Scientist: The target is dynein light chain from Neopterygii: MAGTGEGKKEEADYKRLHSFPLIRHTDMPEEMRVETMELCVTACEKFATNNESAAKMIKESMDKKFGSSWHVVIGEGFGFEVTHEVKNLLYMFFGGSLAVCVWKCS

The starting nanobody, numbered sequentially along its chain, is: QVQLVETGGGLVQPGGSLRLSCTASGFISDDDLMYWVRQAPGKGLEWLSEILLGSGSTSYADSVKGRFTISRDNAKNTLYLQMNSLQPDDTAVYFCAKAEFDEKFEYYGMVYWGQGTQVTVSS

Here is the predicted structure of the unmutated complex.
Amino acid sequence: MAGTGEGKKEEADYKRLHSFPLIRHTDMPEEMRVETMELCVTACEKFATNNESAAKMIKESMDKKFGSSWHVVIGEGFGFEVTHEVKNLLYMFFGGSLAVCVWKCS
Amino acid sequence: QVQLVETGGGLVQPGGSLRLSCTASGFISDDDLMYWVRQAPGKGLEWLSEILLGSGSTSYADSVKGRFTISRDNAKNTLYLQMNSLQPDDTAVYFCAKAEFDEKFEYYGMVYWGQGTQVTVSS
């Protein structure tokens, strides 16, 4: 009699507990935020041992989808301050301590 | 709308204990996740622990497992972090965060952060 039918949503949530990105700051509209977040997660998972490759994938995809010029920094223990176009910044953490900052500035 | 306020930080000697509280205001759903995260001086953010509000399921980073315990008071919308066996490298600003499940996109899209509370472990 486990509550298994309704557990699909809970299972999906549970599978994401450790790897769910924590958005620290963004001014992106909701749909753009979700798309950008998903891209960042996908890139960081694909290139888990190579932050430069992950950043390149994110930048190229963002340039293609939302126009150039996007910039990406990935790492641990960095601070940042950037000038960016309004509604075109996302700053998140992935996997506990890996930070991803993505912004547009031509 | 959603606001998070952390309390309970302070100065403690090595080996000591503290309990942090995070009081949430605004709408809280059983689908939401809540987190404790810290930022040591000159370092980035470090995820520590999380709790799924509906099930009460918890997880911990290896660095704090066995020393820290996340819990909540169902009646008061309050999240706790019990910290035992504190050492100088636990010195940090500790943040509470809440991720809202967005049913439209079936993702956790919006994350709210508190202002943080300072914990200093010094002999």

All structures and binding effects here are computed, and none has been tested experimentally.

What does F101Y+E106H do in the binder's CDR3?

Colleague: It is predicted to bind worse than the start. It adds a hydroxyl to one ring and replaces an acid with histidine, but neither design has a reliable placement on the target, so contacts cannot explain the loss.

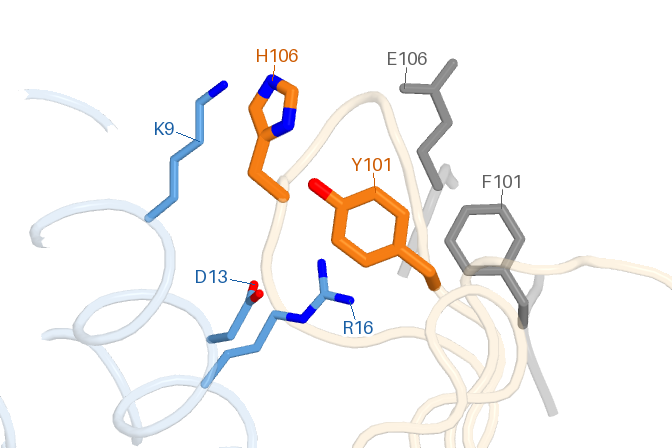
F101Y+E106H with target K9, D13 and R16, showing old side chains in gray, new ones in orange and target residues in blue. In every panel, a dashed line is a polar contact in that particular model; the discussion ignores those that don't recur across predictions.

Scientist: What about L52D+F101W?

Colleague: The prediction is essentially unchanged. CDR2 trades a leucine for an acid and CDR3 gets a larger ring, yet the binding geometry stays uncertain.

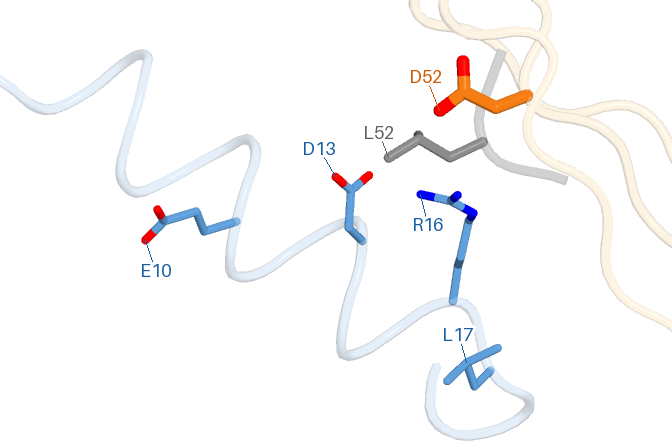
L52D with target E10, D13, R16 and L17.

Scientist: And F101H+E106Y?

Colleague: The calculation disfavors it. Histidine and tyrosine now occupy these CDR3 positions in the opposite order to the first mutant, again without trustworthy contacts.

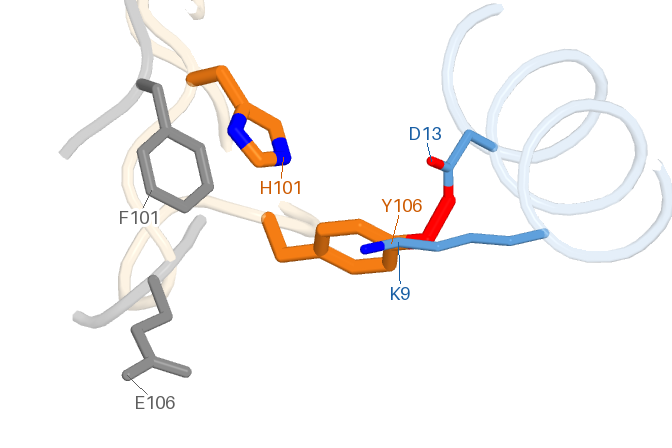
F101H+E106Y with target K9 and D13, the old binder overlaid on the new pose.

Scientist: How does S57T+M110R fare?

Colleague: It comes out about level with the start. Neither the extra methyl in CDR2 nor the positive charge in CDR3 can be assigned a partner on the target.

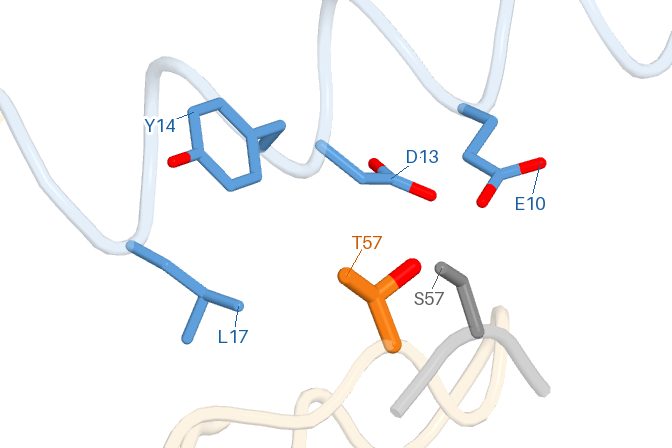
S57T with target E10, D13, Y14 and L17.

Scientist: What does D102Y do alone?

Colleague: It is expected to hurt. A small CDR3 acid becomes a bulky aromatic residue, though the modeled complex is too uncertain to show why that matters.

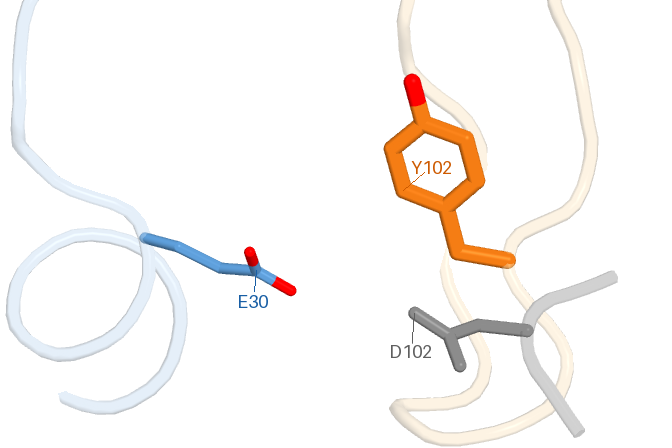
D102Y with target E30.

Scientist: And S55H+S57F, in CDR2?

Colleague: The predicted effect is neutral. Rings replace small serines without settling the binder on a definite site.

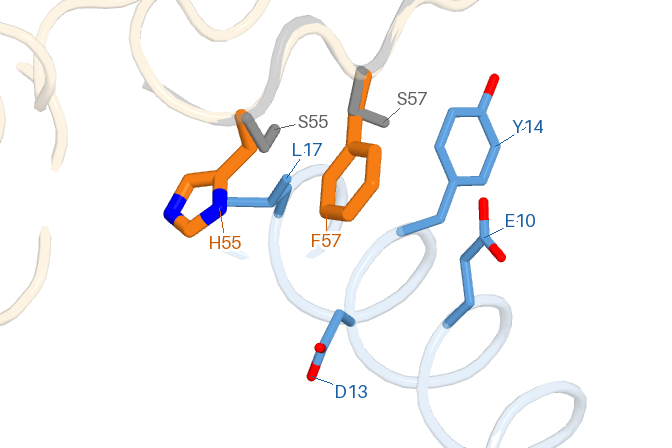
S55H+S57F with target E10, D13, Y14 and L17, the old binder overlaid on the new pose.

Scientist: What happens with L52K+M110W?

Colleague: This mutant comes out behind in the prediction. It adds positive charge to CDR2 and bulk to CDR3, and either could be responsible.

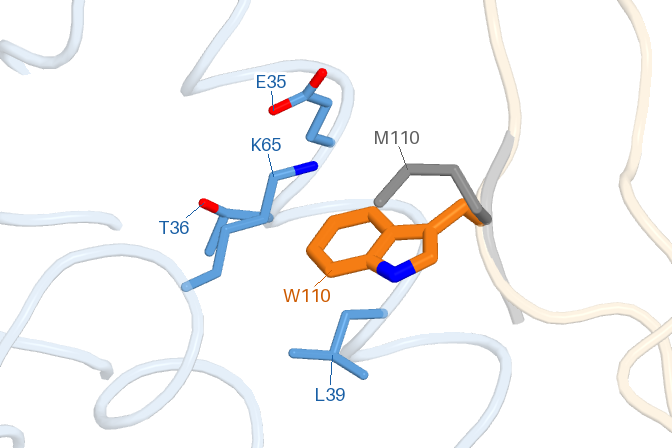
M110W with target E35, T36, L39 and K65, the old binder overlaid on the new pose.

Scientist: How about D102E+F105T?

Colleague: Its predicted effect is negative. CDR3 keeps its acid on a longer side chain and loses an aromatic ring, with no dependable contacts to interpret.

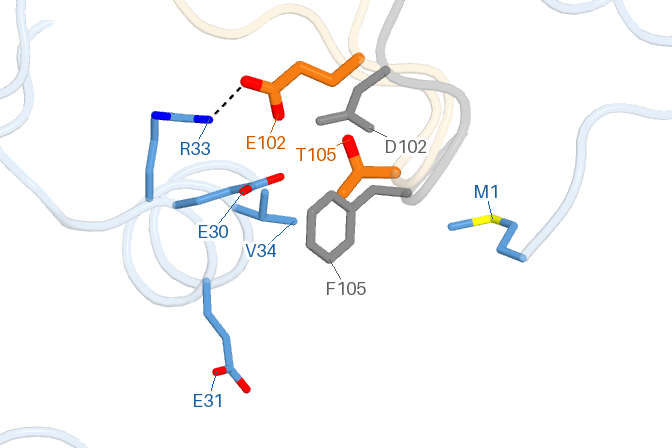
D102E+F105T with target E30, E31, R33 and V34.

Scientist: And S57D?

Colleague: Predicted binding stays about the same. The new CDR2 aspartate only grazes target R16, apparently too lightly to profit from the opposite charges. The start remains the best design so far.

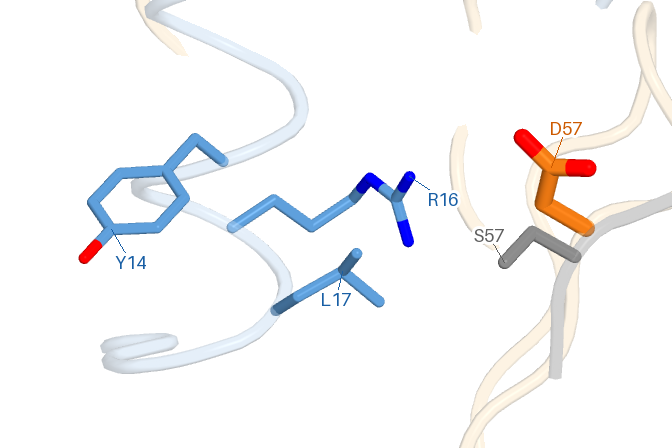
S57D with target Y14, R16 and L17.

Scientist: What comes of A99F+V111F?

Colleague: It is predicted to bind worse. Both ends of CDR3 gain large hydrophobic rings, but the binder's position is unresolved, and so is the cause.

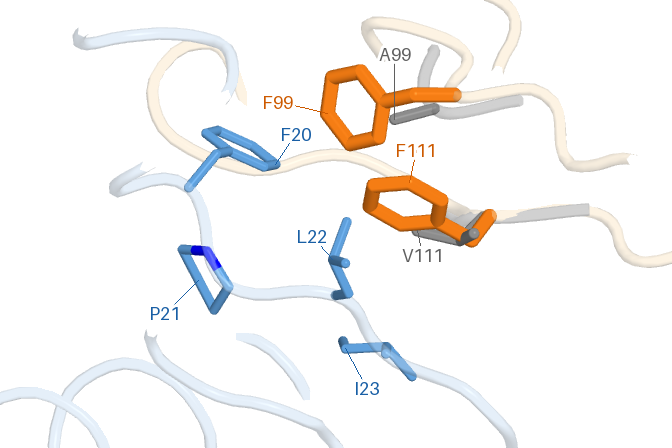
A99F+V111F with target F20, P21, L22 and I23.

Scientist: What about Y108P+M110N?

Colleague: The calculation favors it, making it the best design so far. Where the start has no reliable placement, binder P108 now rests against target F20 and M37, and binder N110 hydrogen-bonds to target R33. Proline may restrain CDR3 in a shape that fits this hydrophobic patch, while asparagine offers arginine a polar partner. The mutations arrive together, so neither can be singled out.

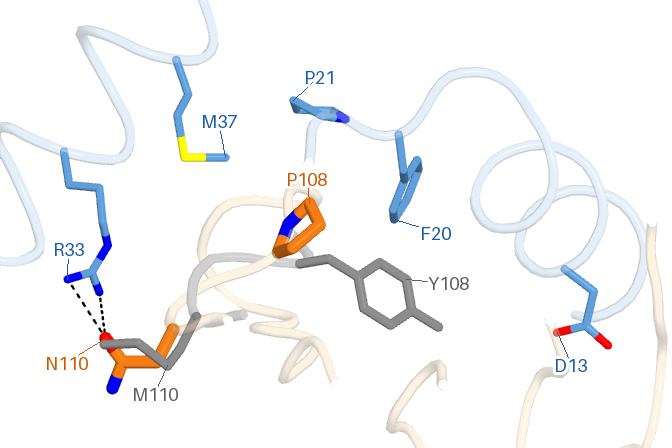
Y108P+M110N with target F20, P21, R33 and M37.

Scientist: With those carried forward, what does D102N+E106K do?

Colleague: It is predicted to bind far better, and both CDR3 mutations are kept. Binder D102 sits close to target E30, acid against acid, whereas neutral N102 just brushes it, which plausibly relieves repulsion. Binder E106 gives up a salt bridge to target K15, and K106 lies against target E38 instead. Binder Y107 also gains packing with target F20 and V41, and the backbone of binder G109 gains a hydrogen bond to target R33. A less negative loop probably suits this glutamate-bearing helix, though each mutation's share is unknown.

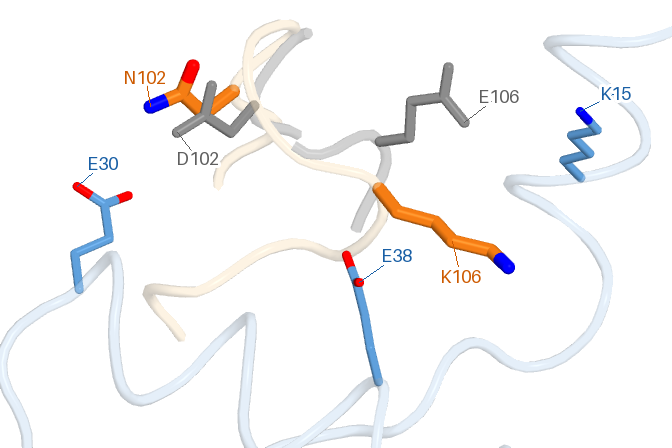
D102N+E106K with target K15, E30 and E38.

Scientist: How does G109E+V111Y compare with that design?

Colleague: It comes out far behind in the prediction. Beforehand, binder G109 bonds through its backbone to target R33 and binder V111 packs against target L22; afterward, the binder cannot be placed reliably. An acid near target E30 or an oversized side chain beside target L22 could each be to blame.

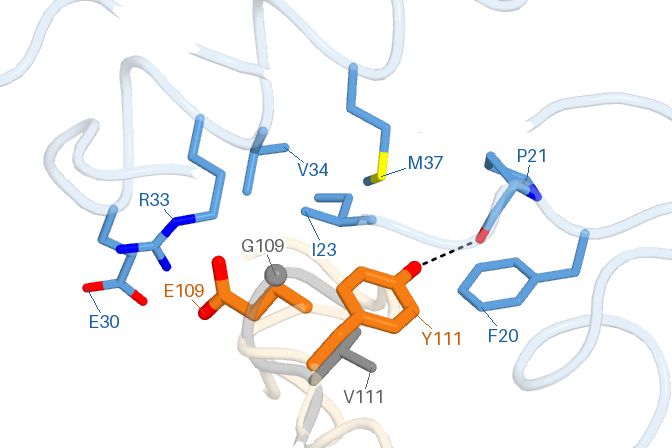
G109E+V111Y with target F20, I23, E30, R33 and V34.

Scientist: And F105Y+P108Y?

Colleague: The calculation strongly disfavors it. Binder Y105 keeps phenylalanine's contacts with target E30 and V34 but loses E31. Binder Y108 touches target F20, as proline does, and adds packing with L22 and backbone hydrogen bonds with P21 and I23.

However, the binder shifts. Its K106 and Y107 pick up target F20 and I23, respectively, while its L33 leaves target F20, its V37 leaves target F93, and its W47 loses a backbone hydrogen bond to target G96. The new loop contacts seem to come at the framework's expense.

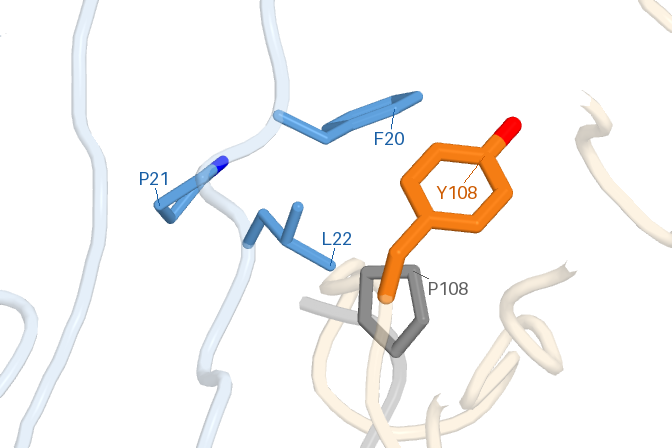
P108Y with target F20, P21 and L22, the old binder overlaid on the new pose.

Scientist: What does Y107F do to the best design so far?

Colleague: It is expected to hurt, so tyrosine stays. Without its hydroxyl, the ring still meets target P21, M37, E38 and V41, but no longer F20. Binder F105 also loses target E31, binder K106 loses target E38, and binder G109 loses its bond to target R33. The hydroxyl may help seat the whole loop, although no hydrogen bond of its own is evident.

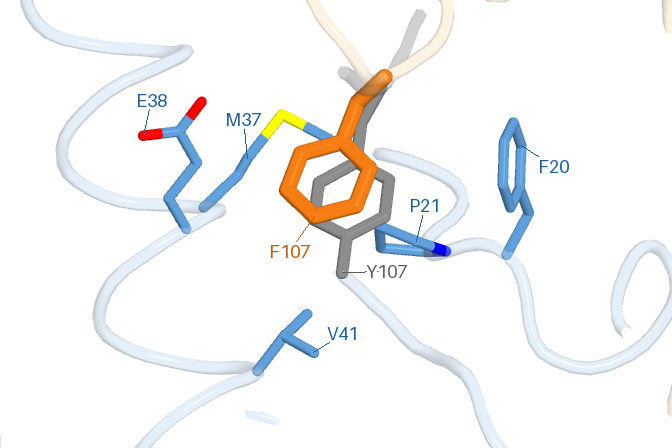
Y107F with target F20, P21, M37, E38 and V41.

Scientist: What about G109L?

Colleague: The predicted effect is positive, and it is carried forward. Leucine preserves the backbone hydrogen bond to target R33 and adds packing against target E30 and V34, where glycine has no side chain to offer. Binder W47 also gains target H18. Covering more of the helix apparently outweighs the losses: binder F105 and W113 no longer touch target E31 and L22, respectively, and binder N110 loses a hydrogen bond to target E30.

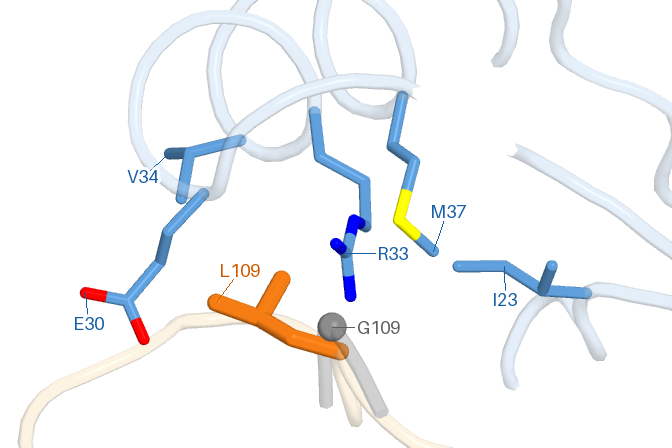
G109L with target I23, E30, R33, V34 and M37.

Scientist: And Y35V, in CDR1?

Colleague: It makes no clear difference to predicted binding, so tyrosine is retained. Both side chains contact target L22, suggesting that a smaller hydrophobic group is enough there.

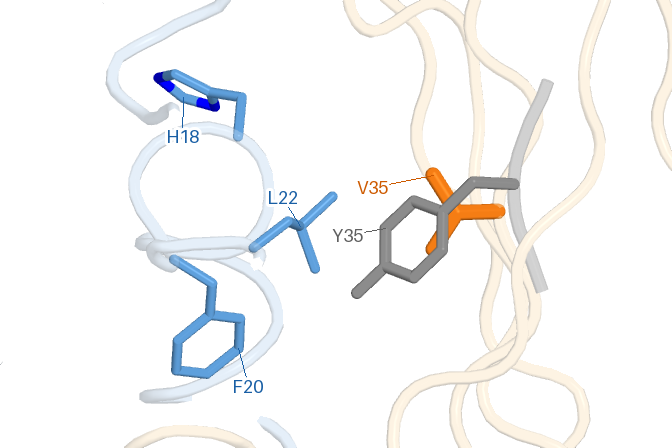
Y35V with target H18, F20 and L22.

Scientist: Which design is best overall?

Colleague: The one carrying D102N+E106K+Y108P+G109L+M110N, which has a confidently modeled interface and is predicted to bind far better than the start: QVQLVETGGGLVQPGGSLRLSCTASGFISDDDLMYWVRQAPGKGLEWLSEILLGSGSTSYADSVKGRFTISRDNAKNTLYLQMNSLQPDDTAVYFCAKAEFNEKFKYPLNVYWGQGTQVTVSS

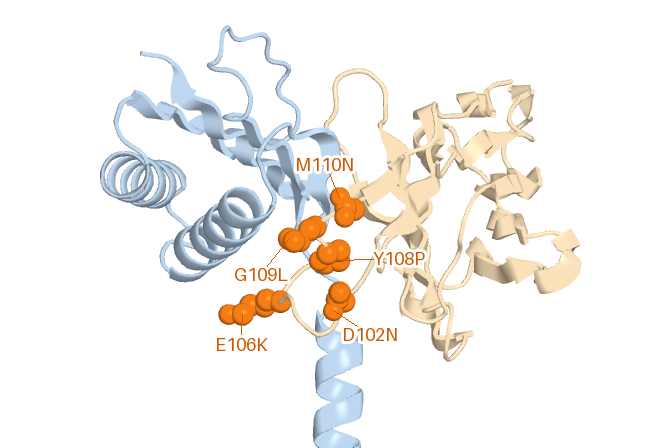
The final complex, with the target pale blue, the binder pale orange and side chains that differ from the start as orange spheres.

Scientist: What does this target want from a binder?

Colleague: The predictions favor a CDR3 that covers both the target's helix from E30 to V41 and its F20, P21 and L22 patch. In the binder, that means hydrophobic F105 and L109 against the helix, tyrosine at 107 spanning both surfaces, and F101, P108 and V111 on the patch. Binder N110 and the backbone at 109 hydrogen-bond to target R33, and a neutral amide at 102 together with lysine at 106 suits the target's glutamates.

The modeled framework completes the interface. Binder V37, L45 and W113 gather around target F93, with L45 and W113 also against target R24, while binder W47 and W113 hydrogen-bond to the target backbone at G96 and I23, respectively. Binder position 35 accepts either tyrosine or valine.

The predictions argue against acids facing target E30, removing the hydroxyl at 107, and loop changes that gain contacts by displacing the framework.